# Antibody mutations against an Hpt domain-containing protein

The target was an Hpt domain-containing protein from Oscillospiraceae: MDRKRLAAGGIDYDSGAARCGSESLYESLLSQYGSCVASPEAIRSLWEAADYEQLKMVVHNLKGTSGNLSIQTVFRLSARAMELLRAQDYTALSQVIPDLEQAQAAALSAIGG

The starting antibody Fv, numbered sequentially along each chain, was: VH: EVQLVESGGGLIQPGGSLRLSCAASGLILSDYYMSWVRQAPGKGLEWVSVIGSSGRTRYADSVKGRFTISRDNSKNTLYLQMNSLRAEDTAVYYCARFRGPLLSWGQGTLVTVSS VL: DIQMTQSPSSLSASVGDRVTITCQASQDIYIYLNWYQQKPGKAPKLLIYDASNLVTGVPSRFSGSGSGTDFTFTISSLQPEDIATYYCQQDFETPFTFGQGTRLEIK

Predicted complex (target, then binder):
């Protein structure tokens, strides 16, 4: 995988690969990321439906998986979103959701390319 | 028992070059991420560079373009080639096994850059 | 770059005291925070990795906790051999950065 392309998608290859102990294992886990987490479209749909309970579950999984794989932009936005969901601050959350959708799409595109 | 032994430090003038070595025993360097970390006298720790098991490298911005990390698998030895040295490069240089955490540290070698 | 801020910068305590050192990251680093002990003239030694995991062979009086941006290192009952400088370090995002250190002394 191309480290510059991954960095553009908010992914720190050297952090993730070192944590895994193997570059090939890390790349394998990255290639599975999209099947383990919600798509940008799924996040948007849950937000538009005001399904905050399911959105909380989805964002929680996204935060944990992105954190473990050093997908840092997604991790930070999902951590912020989780904080706002727990606080029931849906006005502030409305500002974060579009950025999270964009970050997730960028991460998936960087891994896929 | 893992041992890492740094060598090659010394006194050098600004603009000079120096190559540090880290001889390893008890592990095969090419199986691991390896890192250089430095500590200016009386100061804290600063990450310098990492080399991955595939040979991929990464550098701190402060040394990028001047320092080169490498290894010789036949000698089980890690290197840091330091060019265009500056006074702020004065430090004890440690090699360590890197897994995120810095495991198995050497005892360090002192580099002094002074006019 | 992620900046790591330790508090306090120095600390004096008596044998048997509970010692607490904090580390704050400028951005969320999840759990990827490590603690090192460095005795004078020696290389650093890893004590705790991933915020709370004690390295095998490290005495149980040492512990760590936290996630996100706020992390705590604790010595439950200070011993004379614990005189050292303690560093936190994040390994979540390159460049991997250290706190400025906390010098611990015995009264």
């Amino acid at each position: 995988m191309d480290r510059k392309r991954l960095a553009a998608g908010g992914i720190d290859y050297d952090s993730g690969a070192a944590r895994c102990g193997s570059e090939s294992l890390y790349e394998s886990l990255l290639s599975q990321y999209g099947s383990c987490v919600a798509s940008p479209e799924a996040i948007r749909s849950l937000w538009e439906a005001a399904d905050y309970e399911q959105l909380k579950m989805v964002v929680h999984n996204l935060k944990g998986t992105s954190g473990n794989l050093s997908i840092q932009t997604v991790f930070r936005l999902s951590a912020r979103a989780m904080e706002l969901l727990r606080a029931q601050d849906y006005t502030a959350l409305s500002q974060v959701i579009p950025d999270l959708e964009q970050a997730q799409a960028a991460a998936l595109s960087a891994i896929g390319g | 028992e893992v041992q890492l032994v740094e060598s090659g430090g010394g006194l050098i003038q600004p603009g000079g070059s120096l190559r540090l070595s880290c001889a390893a025993s008890g592990l095969i360097l090419s199986d691991y991420y390896m890192s250089w970390v430095r500590q200016a006298p009386g100061k804290g720790l600063e990450w310098v560079s990492v080399i991955g098991s595939s040979g991929r490298t990464r550098y701190a911005d402060s040394v990028k373009g001047r320092f080169t990390i490498s290894r010789d698998n036949s000698k089980n030895t890690l290197y840091l080639q330091m060019n265009s040295l500056r006074a702020e490069d004065t430090a004890v240089y440690y090699c360590a096994r890197f897994r995120g955490p810095l495991l198995s540290w050497g005892q360090g070698t002192l580099v002094t850059v002074s006019s | 770059d992620i900046q790591m801020t330790q508090s306090p910068s120095s600390l004096s305590a008596s044998v048997g005291d509970r010692v607490t050192i904090t580390c704050q990251a400028s951005q969320d680093i999840y759990i990827y925070l490590n603690w090192y002990q460095q005795k004078p003239g020696k290389a650093p030694k890893l004590l705790i990795y991933d915020a709370s995991n004690l390295v095998t062979g490290v005495p149980s009086r040492f512990s760590g906790s936290g996630s996100g941006t706020d992390f705590t290192f604790t010595i439950s009952s200070l011993q004379p051999e614990d005189i050292a400088t303690y560093y936190c370090q994040q390994d979540f995002e390159t460049p991997f950065t250290f706190g400025q250190g906390t010098r611990l002394e015995i009264k």

All structures and binding outcomes here come from prediction, not measurement.

## Heavy R56Y/light Y30G

Heavy R56Y/light Y30G ranked far worse than the starting design. Heavy Arg56, in CDR-H2, had hydrogen-bonded to target Tyr13, while light Tyr30, in CDR-L1, had rested against target Gly67 and Phe75. The variant could not be placed reliably on the target. Glycine leaves no side chain to cover that patch, a plausible cost, though either mutation could have been responsible.

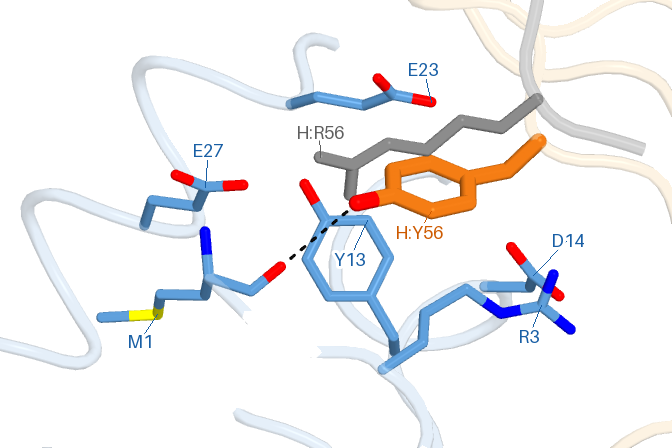
Heavy R56Y near target Arg3, Tyr13 and Asp14, with the old side chain gray, the new one orange and target residues blue. These views use one predicted model apiece and draw its polar contacts as dashes; the text counts only contacts that most of the models share.

## Light Y30D/E93S

Light Y30D/E93S was predicted to weaken binding. Light Asp30 still touched target Phe75 but no longer covered Gly67. In CDR-L3, light Glu93 had lain against target Gln72 and formed a salt bridge with Arg76; serine offered only a hydrogen bond to Gln72. Light Asp91 also lost its salt bridge to target Arg19. Both reduced nonpolar coverage and lost charge pairing may have mattered.

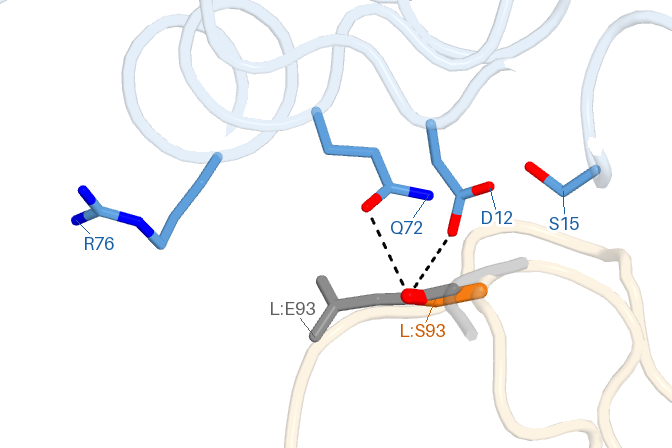
Light E93S with target Gln72 and Arg76.

## Heavy Y33D/light Y32T

Heavy Y33D/light Y32T was far inferior by the score. Heavy Tyr33, in CDR-H1, had covered target Ala17, Ala18 and Glu23 and hydrogen-bonded to that glutamate. Light Tyr32 had leaned on target Arg19 and hydrogen-bonded to Asn68. No dependable pose emerged, but both replacements removed broad rings, and the aspartate might have been repelled by Glu23.

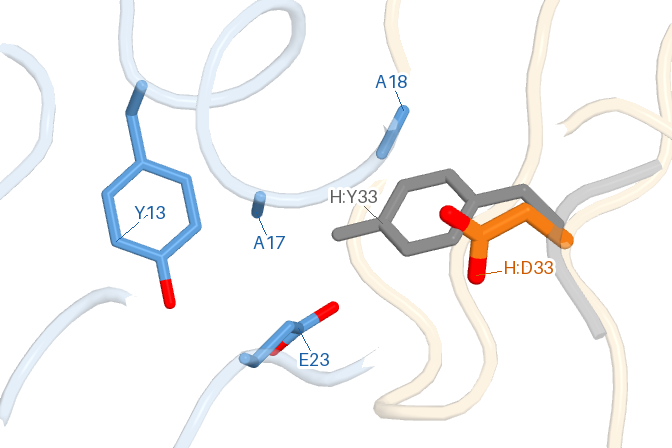
Heavy Y33D, laid onto the earlier design's pose, near target Ala17, Ala18 and Glu23.

## Heavy S54D/light E93W

Heavy S54D/light E93W was expected to hurt binding greatly. Heavy Ser54 had hydrogen-bonded to target Glu23, an unpromising partner for another carboxylate. Tryptophan at light 93 could not reproduce the glutamate's salt bridge with target Arg76. These explanations remain inferences, since the variant's position on the target was uncertain.

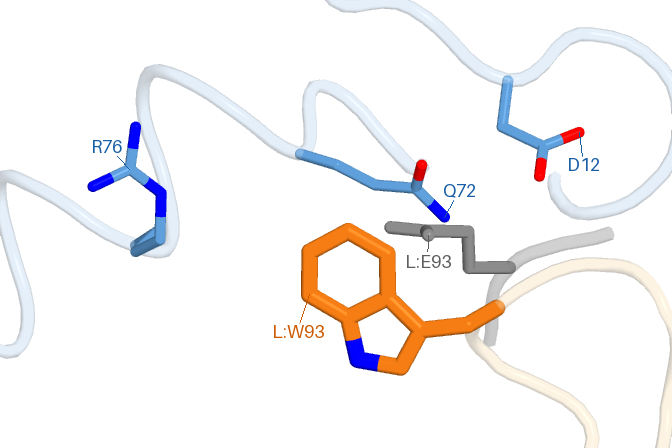
Light E93W beside target Asp12, Gln72 and Arg76.

## Heavy R58K/R99F

Heavy R58K/R99F was predicted to be severely damaging. Heavy Arg58 had formed a salt bridge with target Asp14, and heavy Arg99, in CDR-H3, had lain against target Gly21. Lysine preserves charge but not arginine's flat hydrogen-bonding group, while phenylalanine is rigid and nonpolar. Without a trustworthy pose, the cause remained open.

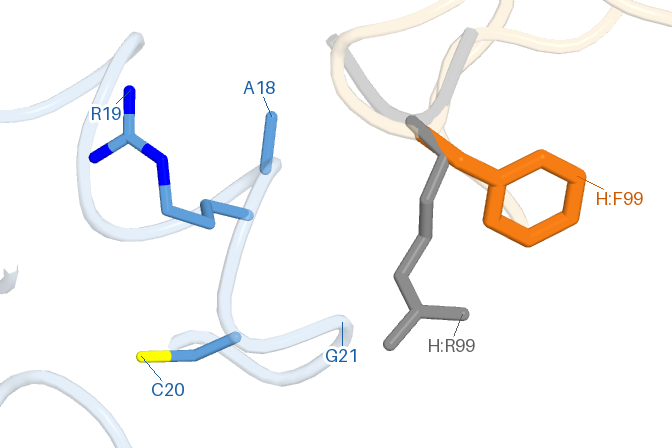
Heavy R99F, superimposed on the earlier design's pose, beside target Arg19, Cys20 and Gly21.

## Heavy Y33F/light Y30F

Heavy Y33F/light Y30F was predicted to strengthen binding greatly and became the best design so far. Each mutation removed a hydroxyl and kept the ring. Heavy Phe33 retained the packing against target Ala17, Ala18 and Glu23 and added Gly21. Its hydrogen bond to Glu23 was gone, but heavy Ser53 gained one. Light Phe30 still covered target Gly67 and Phe75.

Elsewhere, heavy Arg58 settled against target Asp14, and light Asp91 lost its salt bridge to target Arg19. Plain rings may suit these largely nonpolar patches because they bring no hydroxyl to desolvate, although neither mutation was tested alone. Both were carried forward.

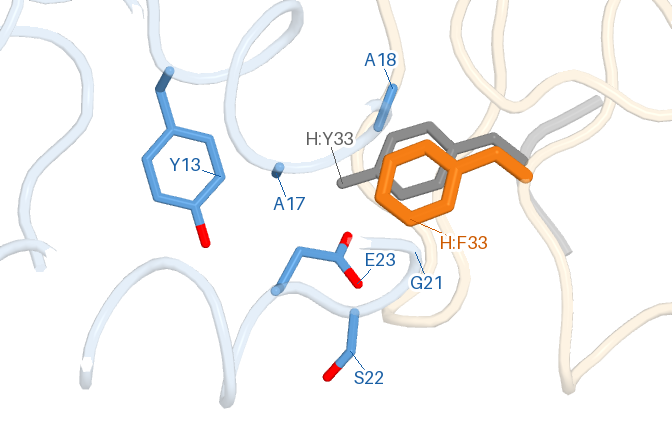
Heavy Y33F among target Ala17, Ala18, Gly21 and Glu23.

## Light Y32W/D91N

Light Y32W/D91N ranked far below the best design so far. Light Trp32 packed against target Arg19 and Asn68, exchanging tyrosine's hydrogen bond to Asn68 for one to the Gly67 backbone. Light Asn91 kept a backbone hydrogen bond to target Ser15 and added one to Arg19. These local contacts did not explain the decline. Heavy Ser53, however, lost its bonds to target Glu23, suggesting a wider shift in the fit.

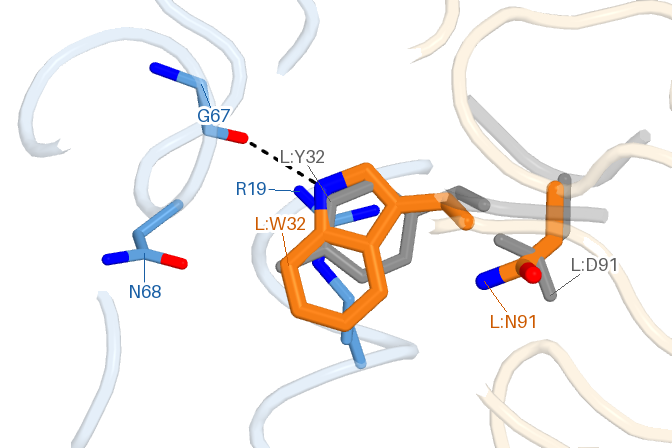
Light Y32W and D91N with target Arg19, Gly67 and Asn68.

## Heavy R56N/R99K

Heavy R56N/R99K was expected to weaken binding sharply. In the best design so far, heavy Arg56 lay against target Tyr13 and reached the Met1 backbone, despite the like charge of nearby Arg3. Heavy Arg99 touched target Gly21 and hydrogen-bonded to the backbone of Arg19 and Cys20. Asparagine may have been too short to replace Arg56, but no reliable complex was obtained to show this.

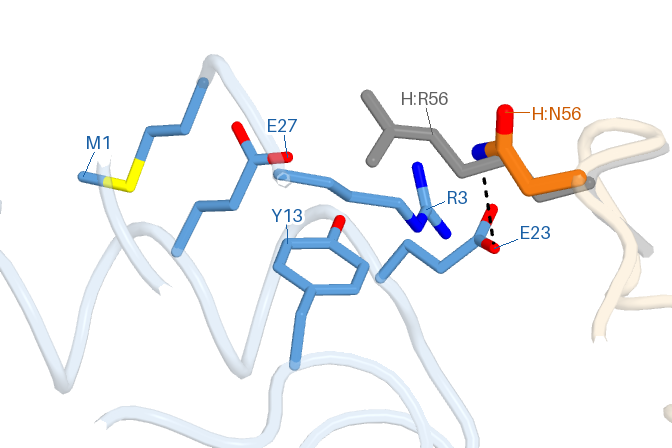
Heavy R56N near target Met1, Arg3 and Tyr13.

## Heavy S53G/light F92K

By the score, heavy S53G/light F92K was greatly inferior. Heavy Ser53 had held target Glu23 through both backbone and side chain. Light Phe92 had nestled among target Gly67, Gln72, Phe75 and Arg76. The variant's pose was unresolved; glycine removed a useful hydroxyl, and lysine presumably replaced ring packing with a positive charge near the target's arginines.

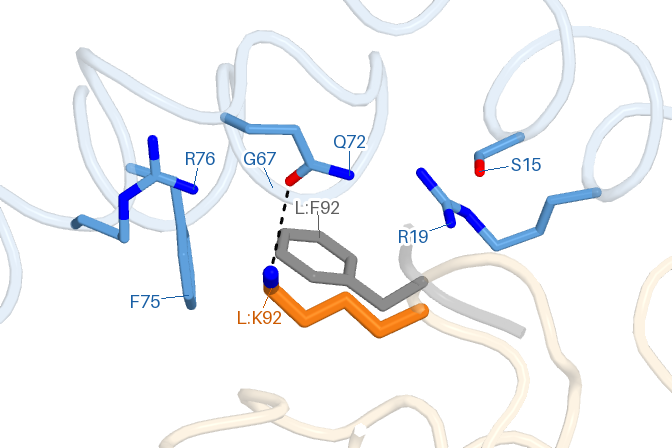
Light F92K among target Arg19, Gly67, Gln72, Phe75 and Arg76.

## Heavy R99E/light F30D

Heavy R99E/light F30D was predicted to do major damage. Glutamate cannot donate the hydrogen bonds that heavy Arg99 had made to the target backbone at Arg19 and Cys20. Aspartate is a poor substitute for the ring of light Phe30 over target Gly67 and Phe75. Either mismatch could explain why no convincing pose was found.

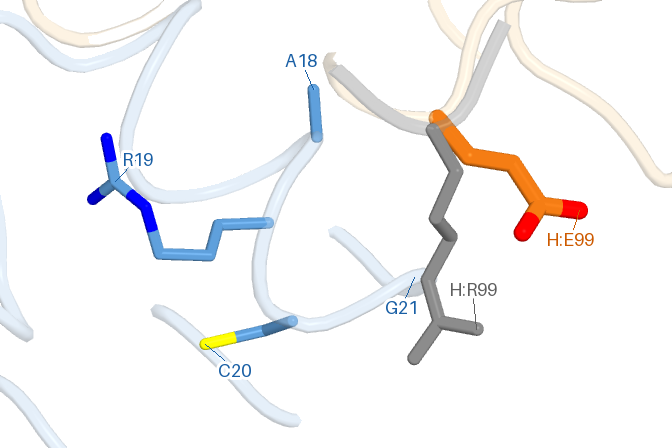
Heavy R99E next to target Arg19, Cys20 and Gly21.

## Light F92Q/E93Y

Light F92Q/E93Y ranked much worse. Light Gln92 kept its backbone bonds to target Ser15 and Gln72 and added hydrogen bonds to Arg19, Gln72 and the Gly67 backbone, but gave up packing against Gly67, Phe75 and Arg76. Light Tyr93 touched target Gln72 without pairing with Arg76, which also lost contacts with light Gln27 and Asp28. The new polar bonds, even with the light Asp91 salt bridge restored, apparently did not compensate.

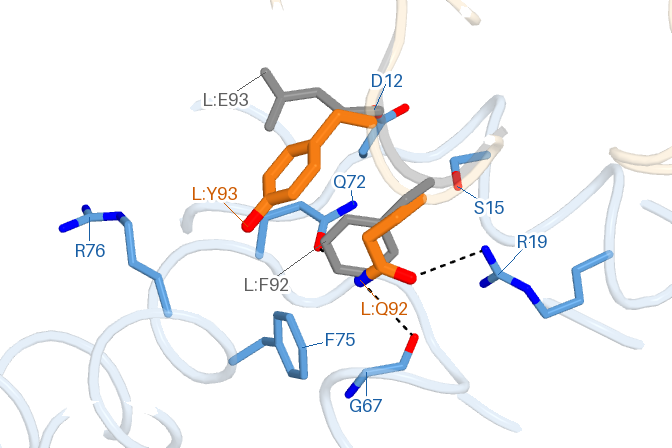
Light F92Q and E93Y with target Arg19, Gly67, Gln72, Phe75 and Arg76.

## Light F30R/E93V

Light F30R/E93V was expected to hurt considerably. Arginine put a charge where light Phe30 had covered target Gly67 and Phe75, and valine removed the charge with which light Glu93 had engaged target Arg76. Both seem poor chemical matches, though the binding arrangement was too uncertain to interpret.

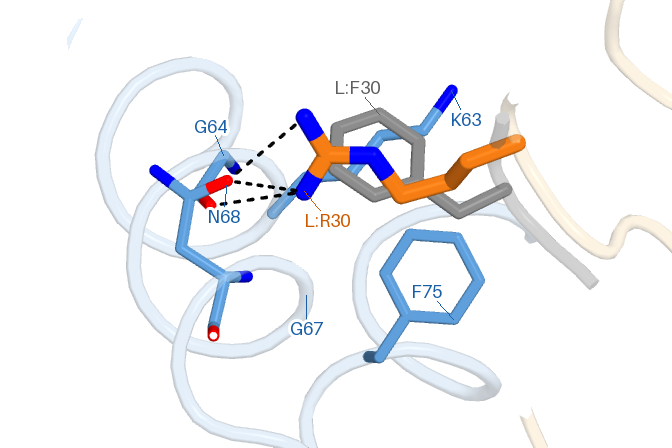
Light F30R near target Lys63, Gly67 and Phe75.

## Heavy F98D/R99K

Heavy F98D/R99K was predicted to weaken binding substantially. Heavy Phe98 had rested on target Ala18, whose methyl group offers nothing to a carboxylate. Lysine next door kept the charge of heavy Arg99 with less hydrogen-bonding capacity. The variant yielded no credible pose, leaving the loss of nonpolar packing as a plausible but unconfirmed cause.

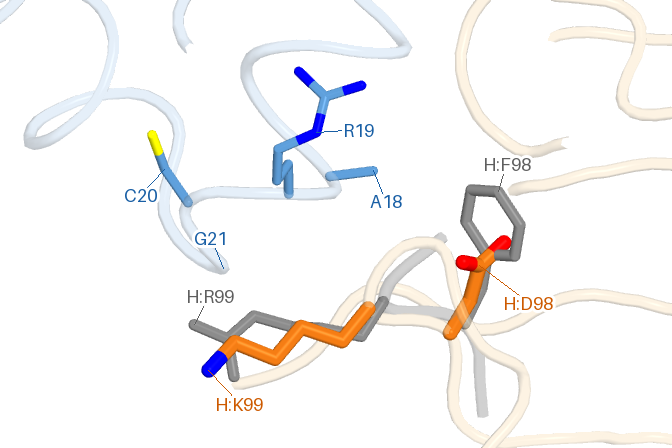
Heavy F98D and R99K beside target Ala18, Arg19, Cys20 and Gly21.

## Heavy S53T/R99K

Heavy S53T/R99K was superior by the score and became the best design so far, with both mutations carried forward. Heavy Thr53 preserved serine's backbone and side-chain bonds to target Glu23. Heavy Lys99 kept the bond to the target Arg19 backbone but relinquished Cys20 and Gly21.

The contacts did not account for the gain, though threonine's branching may have steadied the loop. Since lysine was acceptable here, the earlier declines involving R99K probably owed more to its partners, heavy R56N and F98D.

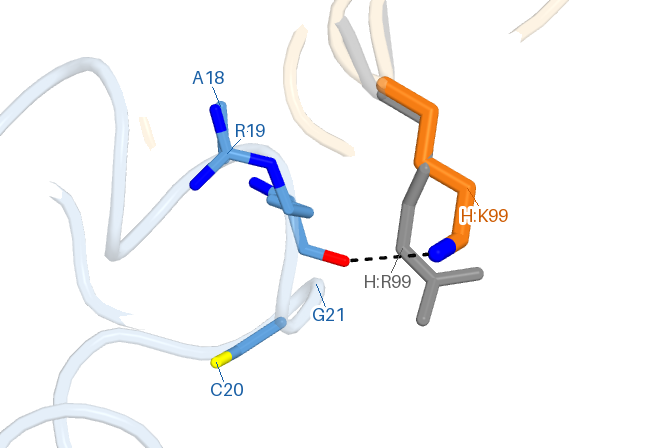
Heavy R99K with target Arg19, Cys20 and Gly21.

## Light Y32F/T94S

Light Y32F/T94S was predicted to be tolerated, ranking about level, and was not carried forward. Light Phe32 stayed against target Arg19 and replaced the hydrogen bond to Asn68 with packing. Light Ser94 retained threonine's backbone and side-chain bonds to target Asp12 but lost its packing there. Small contact changes elsewhere went both ways. The ring at light 32 and the hydroxyl at light 94 seemed sufficient.

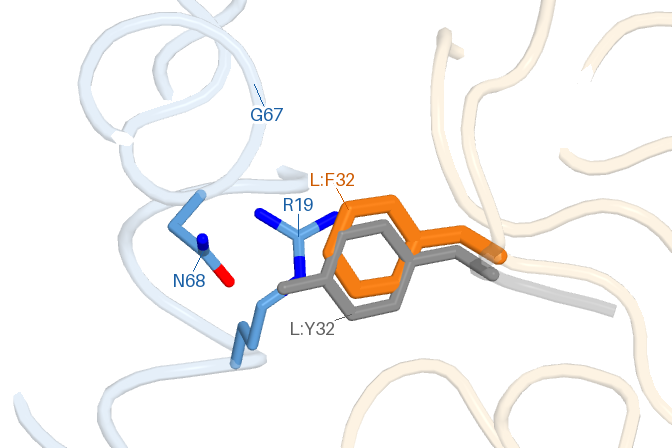
Light Y32F beside target Arg19, Gly67 and Asn68.

## Light Y32F/E93S

Light Y32F/E93S ranked far worse than the best design so far. Light Phe32 again packed against target Arg19 and Asn68. Light Ser93 hydrogen-bonded to target Asp12, leaving Gln72 and the Arg76 salt bridge behind. Light Gln27 also lost its packing on target Arg76, and heavy Lys99 its bond to target Arg19. Because Y32F had just been tolerated alongside T94S, E93S was the likelier cause.

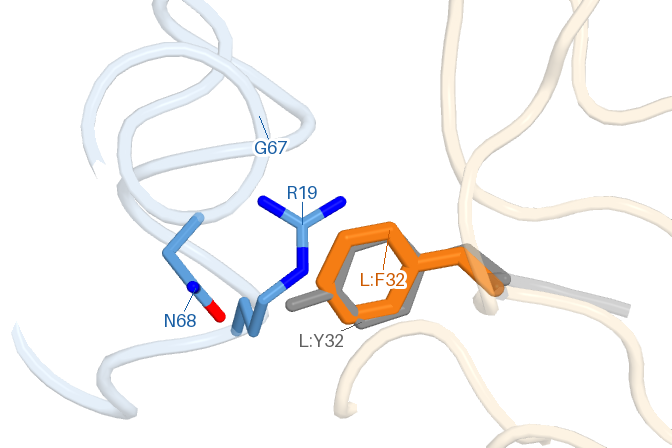
Light Y32F with target Arg19, Gly67 and Asn68.

## Light E93S/T94S

Light E93S/T94S was predicted to be highly damaging. Light Ser94 again kept the hydrogen bonds to target Asp12. Light Ser93 bonded to target Gln72, but Arg76 lost its salt bridge, its packing with light Gln27 and its bond to the light Asp28 backbone. With the two preceding variants, this pointed to light Glu93 as an anchor that may hold Arg76 in place for neighbouring contacts.

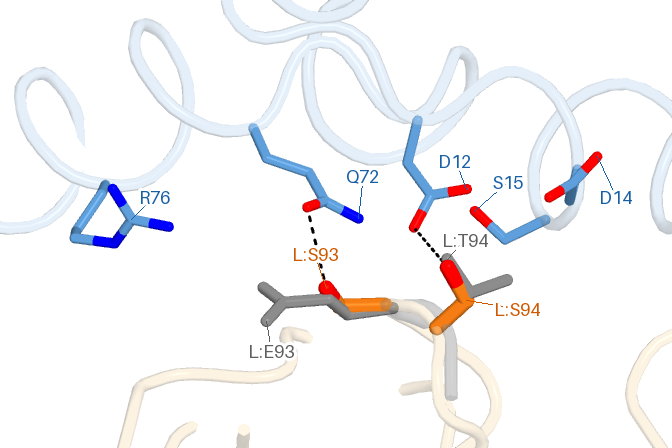
Light E93S and T94S with target Asp12, Gln72 and Arg76.

## What the target wants from a binder

The best design overall combined heavy Y33F/S53T/R99K with light Y30F. It ranked far above the start, and its interface was predicted with confidence.

Its sequence was: VH: EVQLVESGGGLIQPGGSLRLSCAASGLILSDYFMSWVRQAPGKGLEWVSVIGTSGRTRYADSVKGRFTISRDNSKNTLYLQMNSLRAEDTAVYYCARFKGPLLSWGQGTLVTVSS VL: DIQMTQSPSSLSASVGDRVTITCQASQDIFIYLNWYQQKPGKAPKLLIYDASNLVTGVPSRFSGSGSGTDFTFTISSLQPEDIATYYCQQDFETPFTFGQGTRLEIK

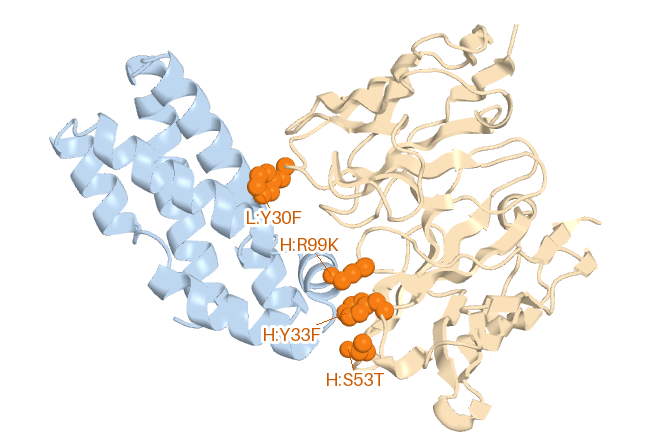
The final complex, with the target pale blue, the binder pale orange and side chains that differ from the start as orange spheres.

The predictions favored aromatic rings over the target's nonpolar patches. Heavy Phe33 and Phe98 covered the surface around target Ala18, while light Phe30 and Phe92 covered Gly67 and Phe75. At light 32, beside target Arg19, either tyrosine or phenylalanine appeared to serve.

Around these rings, the predictions favored matched polar partners. Light Glu93 paired with target Arg76, and every variant that replaced it ranked worse. Heavy Arg58 paired with target Asp14, heavy Arg56 lay against target Tyr13, and a basic residue at heavy 99 bonded to the target Arg19 backbone. Small hydroxyl-bearing side chains suited the target's acids: heavy Thr53 and Ser54 at Glu23, and threonine or serine at light 94 at Asp12.

Since mutations came in pairs, individual preferences remain inferences. The predictions argued against replacing the rings with small, polar or charged side chains, placing acids near target Glu23, and trading packing or the Arg76 salt bridge for extra hydrogen bonds.